Mutations in a minibinder against a Streptomyces anti-sigma factor antagonist

The target was an anti-sigma factor antagonist from Streptomyces.

Target sequence: MYDMIRVESHATGPDSCRVTVAGDLDVCTAPTVRDALRDAVSRHERVEVDCAGLSFCDCSGLSALLAAARAAQAAGAELRLCAVPHVLARLLRLSHTGSAFTIEQPSVR

Starting binder sequence: SKEEEAEIKLLIEKIKLAQPFAADLIKDRKKAVKAIKDGENDPDDEKERKRGHLSFIILAYLQATFLIPKYKLRIIKILN

Modelled complex:
């Protein structure tokens, strides 16, 4: 077990949770993130993915997020990306995949 | 050192996982190109979706072809 990614899930309501993802989202860590998000969307109607702690993301990482988005759609759940850092925002723009997600703007509240 | 040995092990694991990911992208590219050709009469929004999917596959493959040699070069630098 290596510490390249930290994934933590916390219930935020009866049908919602927040999954925090911190570290490097790459080919080694993508399955961990994909499986955690797939589990979250199978258990909750609303899943928020807090991306503030992502230091690195490549296309294998983005593929894991896309797989989670497809799982959410199949389960009738909502998957939201919050606090998307520049490394992920750039990939979403270059790959034309941003529409697969609901992306929240940072809020002071 | 133990830190260097751990880094080499991580880099080897990254290469081991990245190679089949890249191989799958080659297969996915062939399917995506065929889907575009077969969908010549699709509505414009479906054509755009198929082209966006192909664009992702191309980007992902190009990124893999950059990252794998980078990992290999890093291993070589550590061993020297």
């Amino acid at each position: 077990m290596y510490d390249m990614i930290r994934v933590e899930s916390h219930a935020t309501g009866p049908d919602s949770c927040r999954v925090t993802v911190a570290g490097d989202l790459d080919v080694c860590t993508a399955p961990t993130v994909r499986d955690a998000l797939r589990d979250a969307v199978s258990r909750h109607e609303r899943v928020e993915v807090d991306c503030a702690g992502l230091s690195f993301c490549d296309c294998s990482g983005l593929s894991a997020l896309l797989a989670a988005a497809r799982a959410a759609q199949a389960a009738g759940a909502e998957l939201r990306l919050c606090a998307v850092p520049h490394v992920l925002a750039r990939l979403l723009r270059l790959s034309h995949t941003g529409s697969a997600f609901t992306i929240e703007q940072p809020s002071v509240r | 050192s133990k830190e260097e040995e751990a880094e080499i092990k991580l880099l080897i694991e990254k290469i081991k996982l990245a190679q089949p990911f890249a191989a799958d992208l080659i297969k996915d590219r062939k399917k995506a190109v065929k889907a575009i050709k077969d969908g010549e009469n699709d509505p414009d929004d479906e054509k755009e979706r198929k082209r966006g999917h192909l664009s992702f596959i191309i980007l992902a493959y190009l990124q893999a072809t950059f990252l794998i040699p980078k990992y290999k070069l890093r291993i070589i630098k550590i061993l020297n």

All structures and binding outcomes described here were predicted by computation, and none was measured.

Round 1 tested F56N, and computed binding fell sharply. Phe56, on the binder's second helix, had rested against target Cys59, Leu62, Ser63, Leu66, Ser95 and Thr97, whereas the variant could not be placed reliably on the target. A small polar amide was probably a poor substitute for an aromatic ring on this partly hydrophobic helical surface.

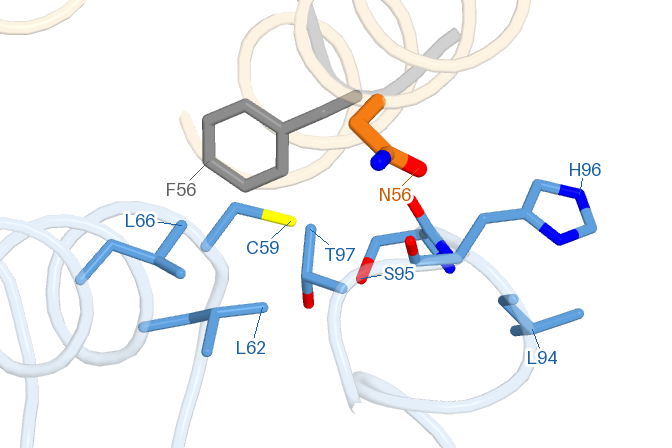
F56N laid onto the earlier pose, with the old side chain in gray, the new one in orange and target residues, including Cys59, Leu62 and Leu66, in blue. Each close-up shows one of several predicted models, with close polar atoms joined by dashes; the text counts only contacts that most of the models share.

In round 2, A60R sent computed binding far down. Binder Ala60, also on the second helix, had touched target Cys59, and with arginine no convincing complex emerged. The position may have had little room for more than a methyl group.

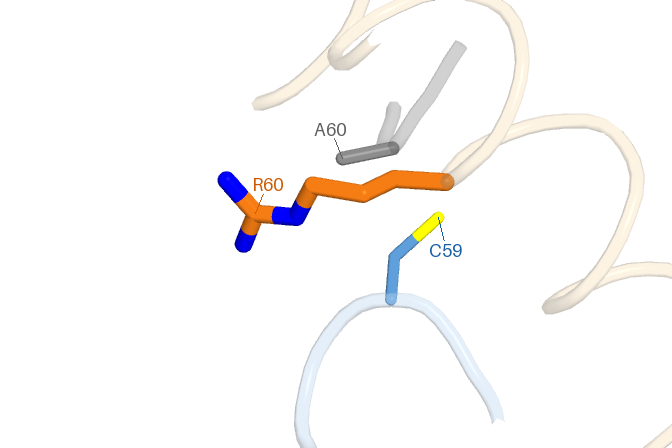
A60R beside target Cys59.

Round 3 tried A60K, which also lowered computed binding steeply. The fit of binder Ala60 against target Cys59 again gave way to an uncertain placement. Lysine and arginine are both long and positive, so size and charge could not be separated as causes. The starting design remained the current lead.

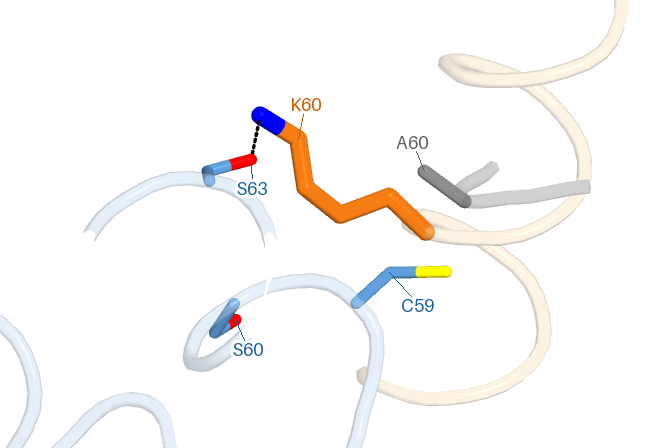
A60K with target Cys59, Ser60 and Ser63.

With F21Y in round 4, computed binding went up. Phe21, on the binder's first helix, had lain against target Ser60. Tyrosine kept that contact, reached target Val27 and formed a hydrogen bond to the Ser60 backbone, so its hydroxyl plausibly added a polar anchor while the ring continued to pack. Elsewhere, binder Leu67 gained contact with target Phe56, and binder Lys14 lost contact with target Val27. This variant became the current lead.

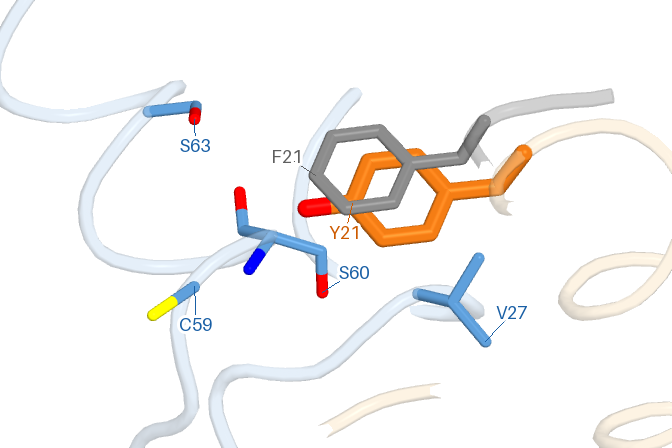
F21Y with target Val27, Cys59, Ser60 and Ser63.

Round 5 combined K14Y+L67F, and computed binding dropped far below that of the current lead. Binder Lys14 had formed a salt bridge with target Asp26 and touched Cys28, while binder Leu67 had met target Phe56 and Asp58. The variant had no dependable binding mode. Either the lost charge or the added bulk could have been responsible.

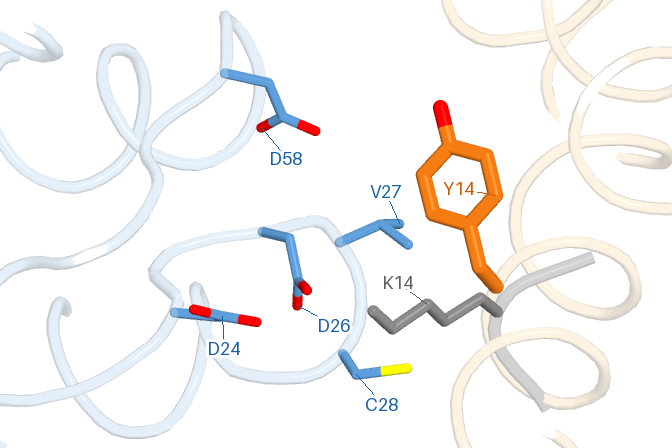
K14Y laid onto the earlier pose, near target Asp24, Asp26 and Cys28.

L67I, in round 6, brought a large fall in computed binding. Binder Leu67 had sat against target Phe56 and Asp58, but the isoleucine variant could not be positioned with confidence. The two residues are alike in size and hydrophobicity, which suggested that side-chain shape mattered here.

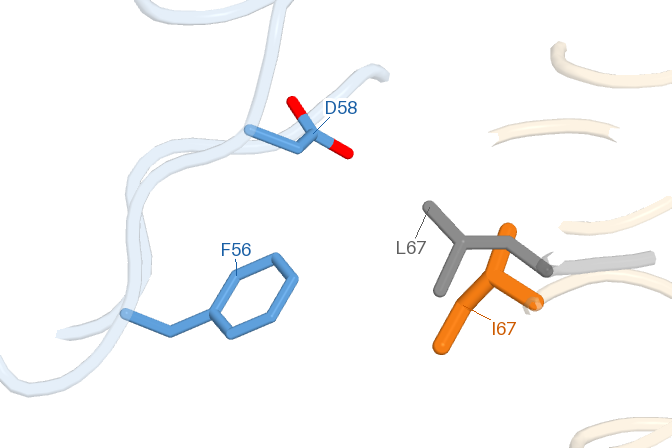
L67I beside target Phe56 and Asp58.

Round 7 introduced Y21H+L67R, and computed binding went down heavily. No reliable complex was obtained. Histidine may have been too short to reproduce the hydrogen bond from binder Tyr21 to the backbone of target Ser60, and arginine may have suited target Phe56 less well than leucine had. Neither effect was isolated.

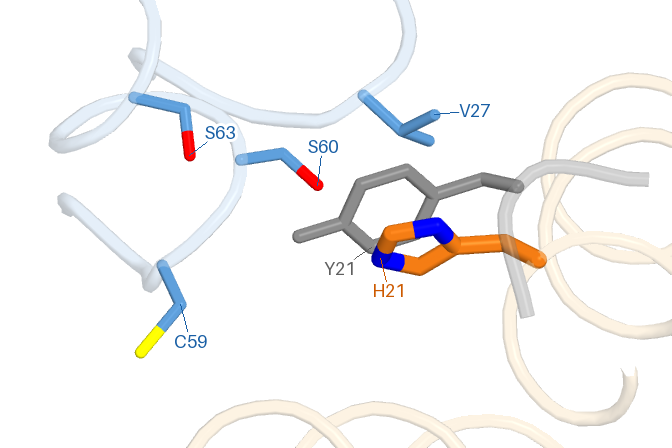
Y21H with target Val27, Cys59, Ser60 and Ser63.

In round 8, Q63R greatly reduced computed binding. Binder Gln63 had leaned on target Asp58 and hydrogen-bonded to the backbone of Cys59, while arginine left the binder's placement unresolved. Despite the nearby acidic residue, a longer, positive side chain apparently could not stand in for the amide.

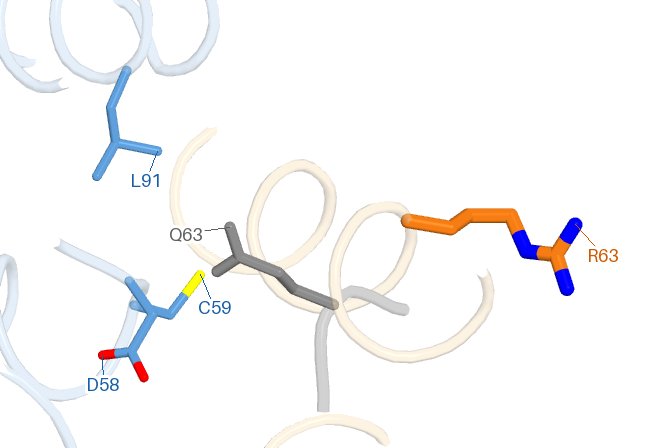
Q63R with target Asp58, Cys59 and Leu91.

Round 9 paired L17V+A18Y, and computed binding rose by a wide margin. Binder Val17 kept the contacts that leucine had made with target Val27 and Cys28. Binder Ala18 had only grazed Val27, whereas tyrosine lay across target Asp26, Val27 and Asp58 and formed hydrogen bonds to Asp58 and the Val27 backbone. Binder Glu13 lost its contact with target Cys28. The new link between two target loops was a likely source of the gain, although the mutations were not tested separately. Both were carried into the current lead.

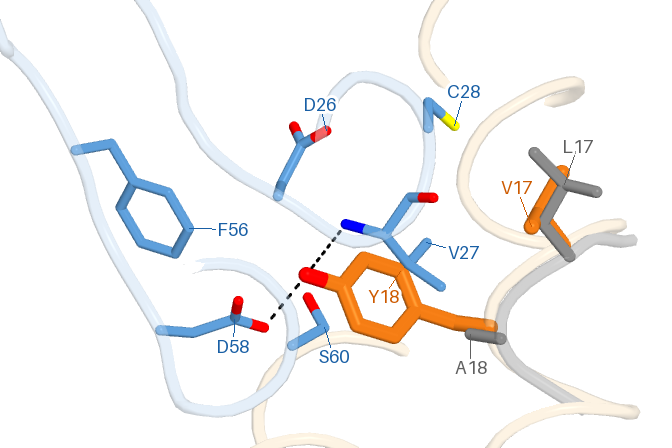
L17V+A18Y with target Asp26, Val27, Cys28 and Asp58.

V17G followed in round 10 and raised computed binding further. Where binder Val17 had touched target Val27 and Cys28, glycine only brushed Val27, and binder Leu67 also lost contact with target Asp58. These losses did not explain the improvement, though removing the side chain may have let neighboring residues settle better. The variant became the current lead.

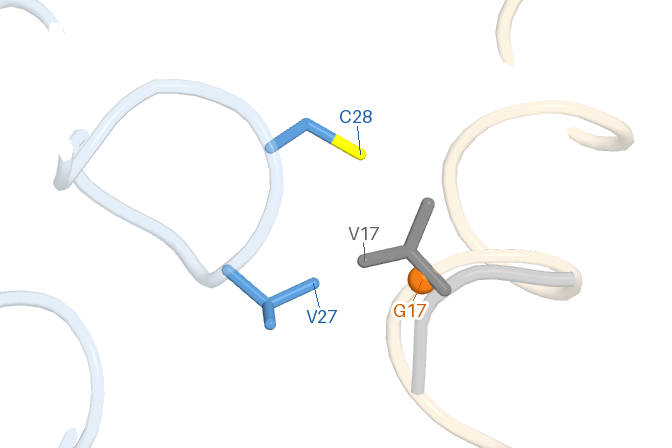
V17G beside target Val27 and Cys28.

Round 11 tested Y18F+F56M, and computed binding fell steeply. The variant yielded no trustworthy pose. Phenylalanine lacked the hydroxyl available to binder Tyr18 for hydrogen bonding with target Val27 and Asp58, while methionine replaced the ring that had covered target Cys59, Leu62, Leu66, Ser95 and Thr97. This round alone could not apportion the loss.

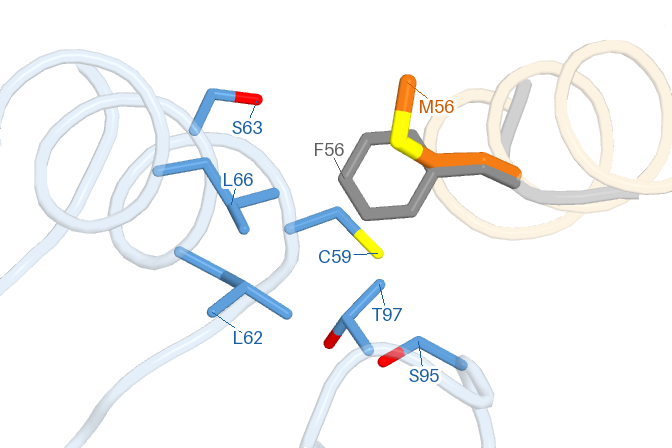
F56M laid onto the earlier pose, near target Cys59, Leu62, Leu66 and Ser95.

After Y21I in round 12, computed binding was far lower. Binder Ile21 still touched target Val27 but lost both the packing against Ser60 and the hydrogen bond to its backbone. Contacts from binder Tyr18 to target Asp26 and from binder Phe56 to target Leu66 also disappeared. A short aliphatic side chain seemed unable to span the gap that tyrosine had filled.

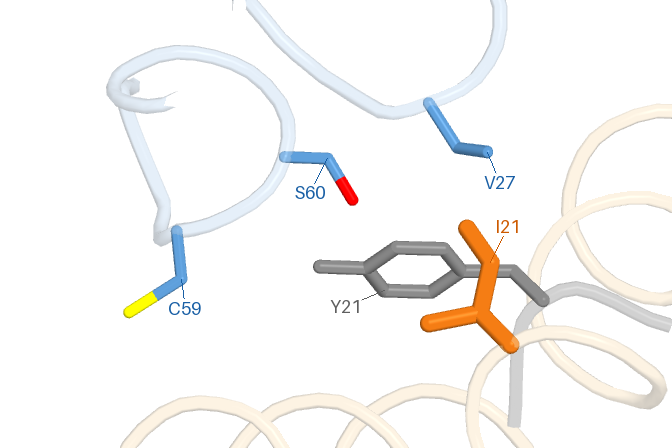
Y21I with target Val27, Cys59 and Ser60.

Round 13 made the mutation K14R, which left computed binding essentially unchanged. In the current lead, binder Lys14 formed salt bridges with target Asp24 and Asp26 and touched Cys28. Arginine kept the salt bridges without the Cys28 contact, suggesting that charge mattered more than that packing. Lysine was retained.

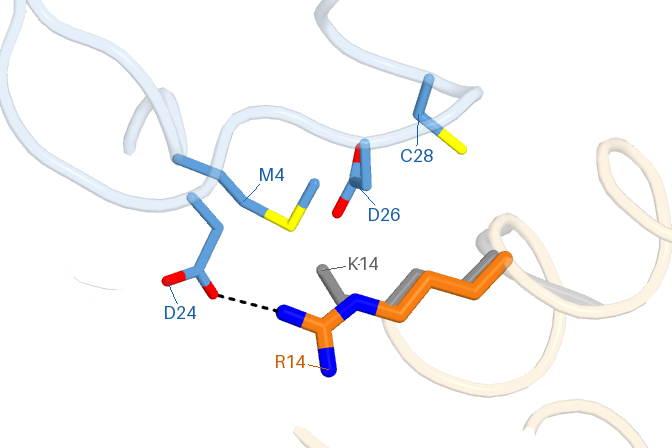
K14R with target Met4, Asp24, Asp26 and Cys28.

In round 14, Y18R drove computed binding sharply down. The packing and hydrogen bonds of binder Tyr18 were replaced by no well-defined complex. Although target Asp26 and Asp58 offered negative charge, a flexible cation apparently could not do the work of a rigid ring with a terminal hydroxyl.

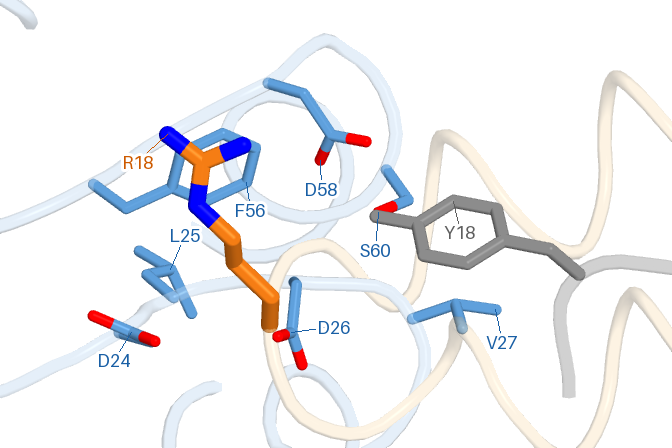
Y18R laid onto the earlier pose, near target Asp26, Val27 and Asp58.

Y18K, in round 15, likewise caused a large drop in computed binding. Binder Tyr18 had bridged target Asp26, Val27 and Asp58, but the lysine variant found no secure placement. This supported the inference that the site depended on shape and hydrogen-bond geometry more than on opposite charge.

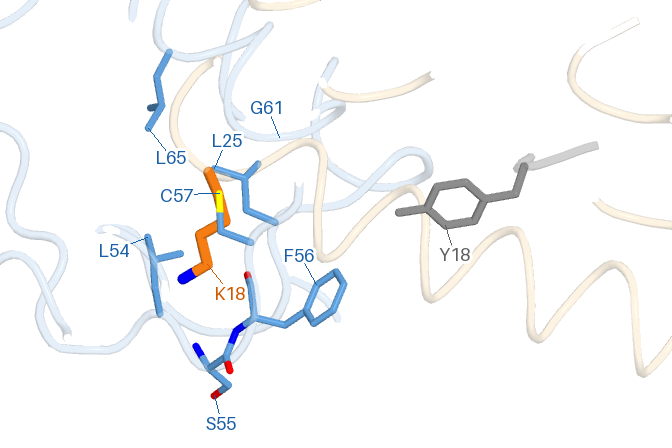
Y18K laid onto the earlier pose, with target Leu25, Phe56 and Cys57.

Round 16 combined L10W+K14R, and computed binding stayed about level. Binder Leu10 had touched target Met4, and tryptophan met target Tyr2 instead. Binder Arg14 kept the contact with target Cys28 and the salt bridge to Asp26, but not the one to Asp24, and binder Tyr18 lost its packing against Asp26. One peripheral contact seemed to have been traded for another, and the current lead was kept.

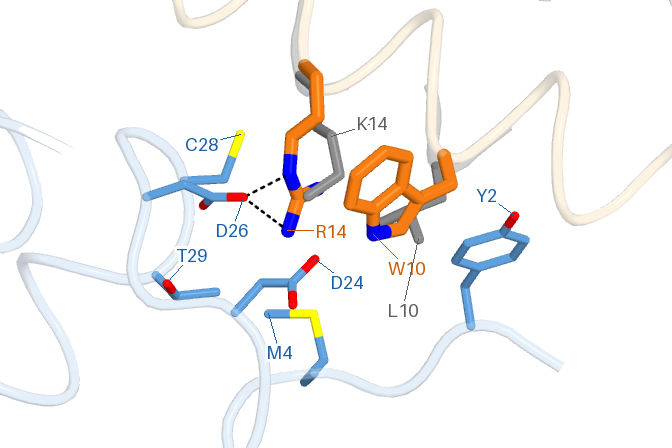
L10W+K14R with target Tyr2, Met4, Asp24, Asp26 and Cys28.

Round 17 tested F56M alone, and computed binding went down. Binder Met56 kept contact with target Leu62 and Leu66 but not with Cys59, Ser95 or Thr97. A flexible hydrophobic chain appeared to replace the ring only in part. The decline was milder than in round 11, implying that Y18F had added to the loss there.

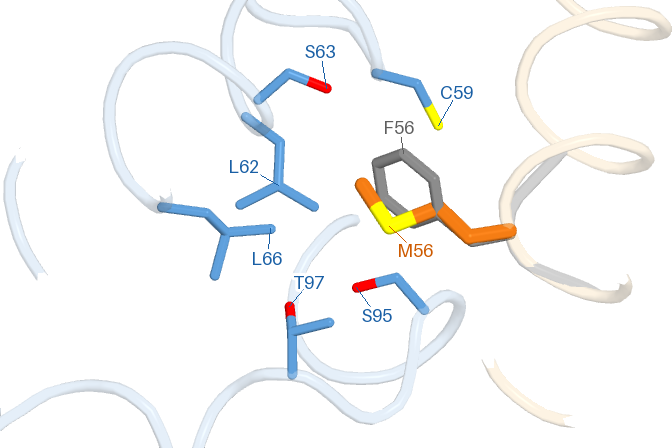
F56M with target Cys59, Leu62, Leu66, Ser95 and Thr97.

With K14Y alone in round 18, computed binding declined greatly. Binder Tyr14 touched target Asp26 and Cys28 and hydrogen-bonded to Asp26, but lysine's salt bridges to Asp24 and Asp26 were gone. Binder Tyr18 also lost contact with target Asp26, as did binder Leu67 with target Phe56. A neutral hydrogen bond was probably no substitute for positive charge beside this acidic loop.

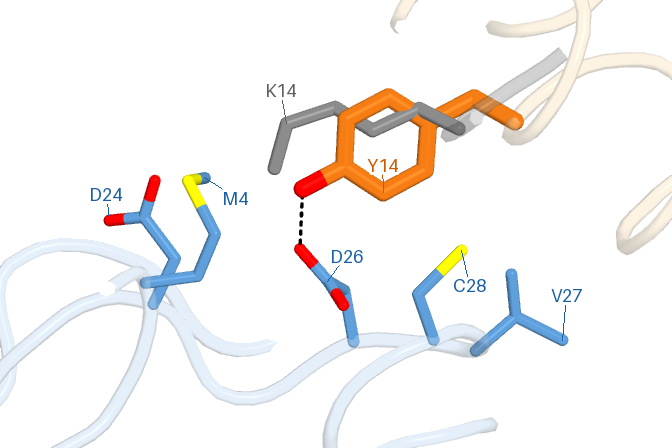
K14Y with target Asp24, Asp26, Val27 and Cys28.

The best design overall was that of round 10. It differed from the start by L17G+A18Y+F21Y, had far higher computed binding and formed a confidently predicted interface.

Final binder sequence: SKEEEAEIKLLIEKIKGYQPYAADLIKDRKKAVKAIKDGENDPDDEKERKRGHLSFIILAYLQATFLIPKYKLRIIKILN

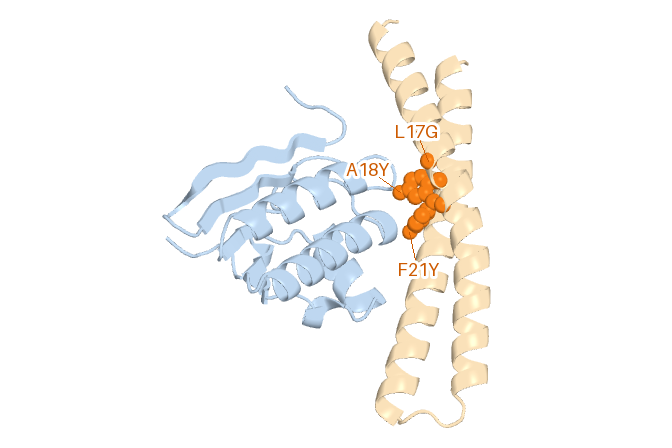
The whole final complex, with the target in pale blue, the binder in pale orange and side chains that differ from the start as orange spheres.

On the binder's first helix, the predictions favored lysine or arginine at position 14, facing target Asp24 and Asp26. They favored tyrosine at position 18, hydrogen-bonded to target Asp58 and the Val27 backbone, and at position 21, hydrogen-bonded to the backbone of target Ser60. Glycine was preferred to valine at binder position 17, while position 10 appeared tolerant of a larger hydrophobic residue.

On the second helix, they favored phenylalanine at position 56 over the target surface around Leu62 and Leu66, a small residue at position 60, glutamine at 63 for the backbone of target Cys59, and leucine at 67 against target Phe56. Binder Leu59 contacted target Cys59, Leu94 and Ser95 but was never varied. The predictions disfavored long positive side chains at binder positions 18, 60 and 63, tyrosine in place of the charge at 14, isoleucine at 21 or 67, and loss of the ring at 56.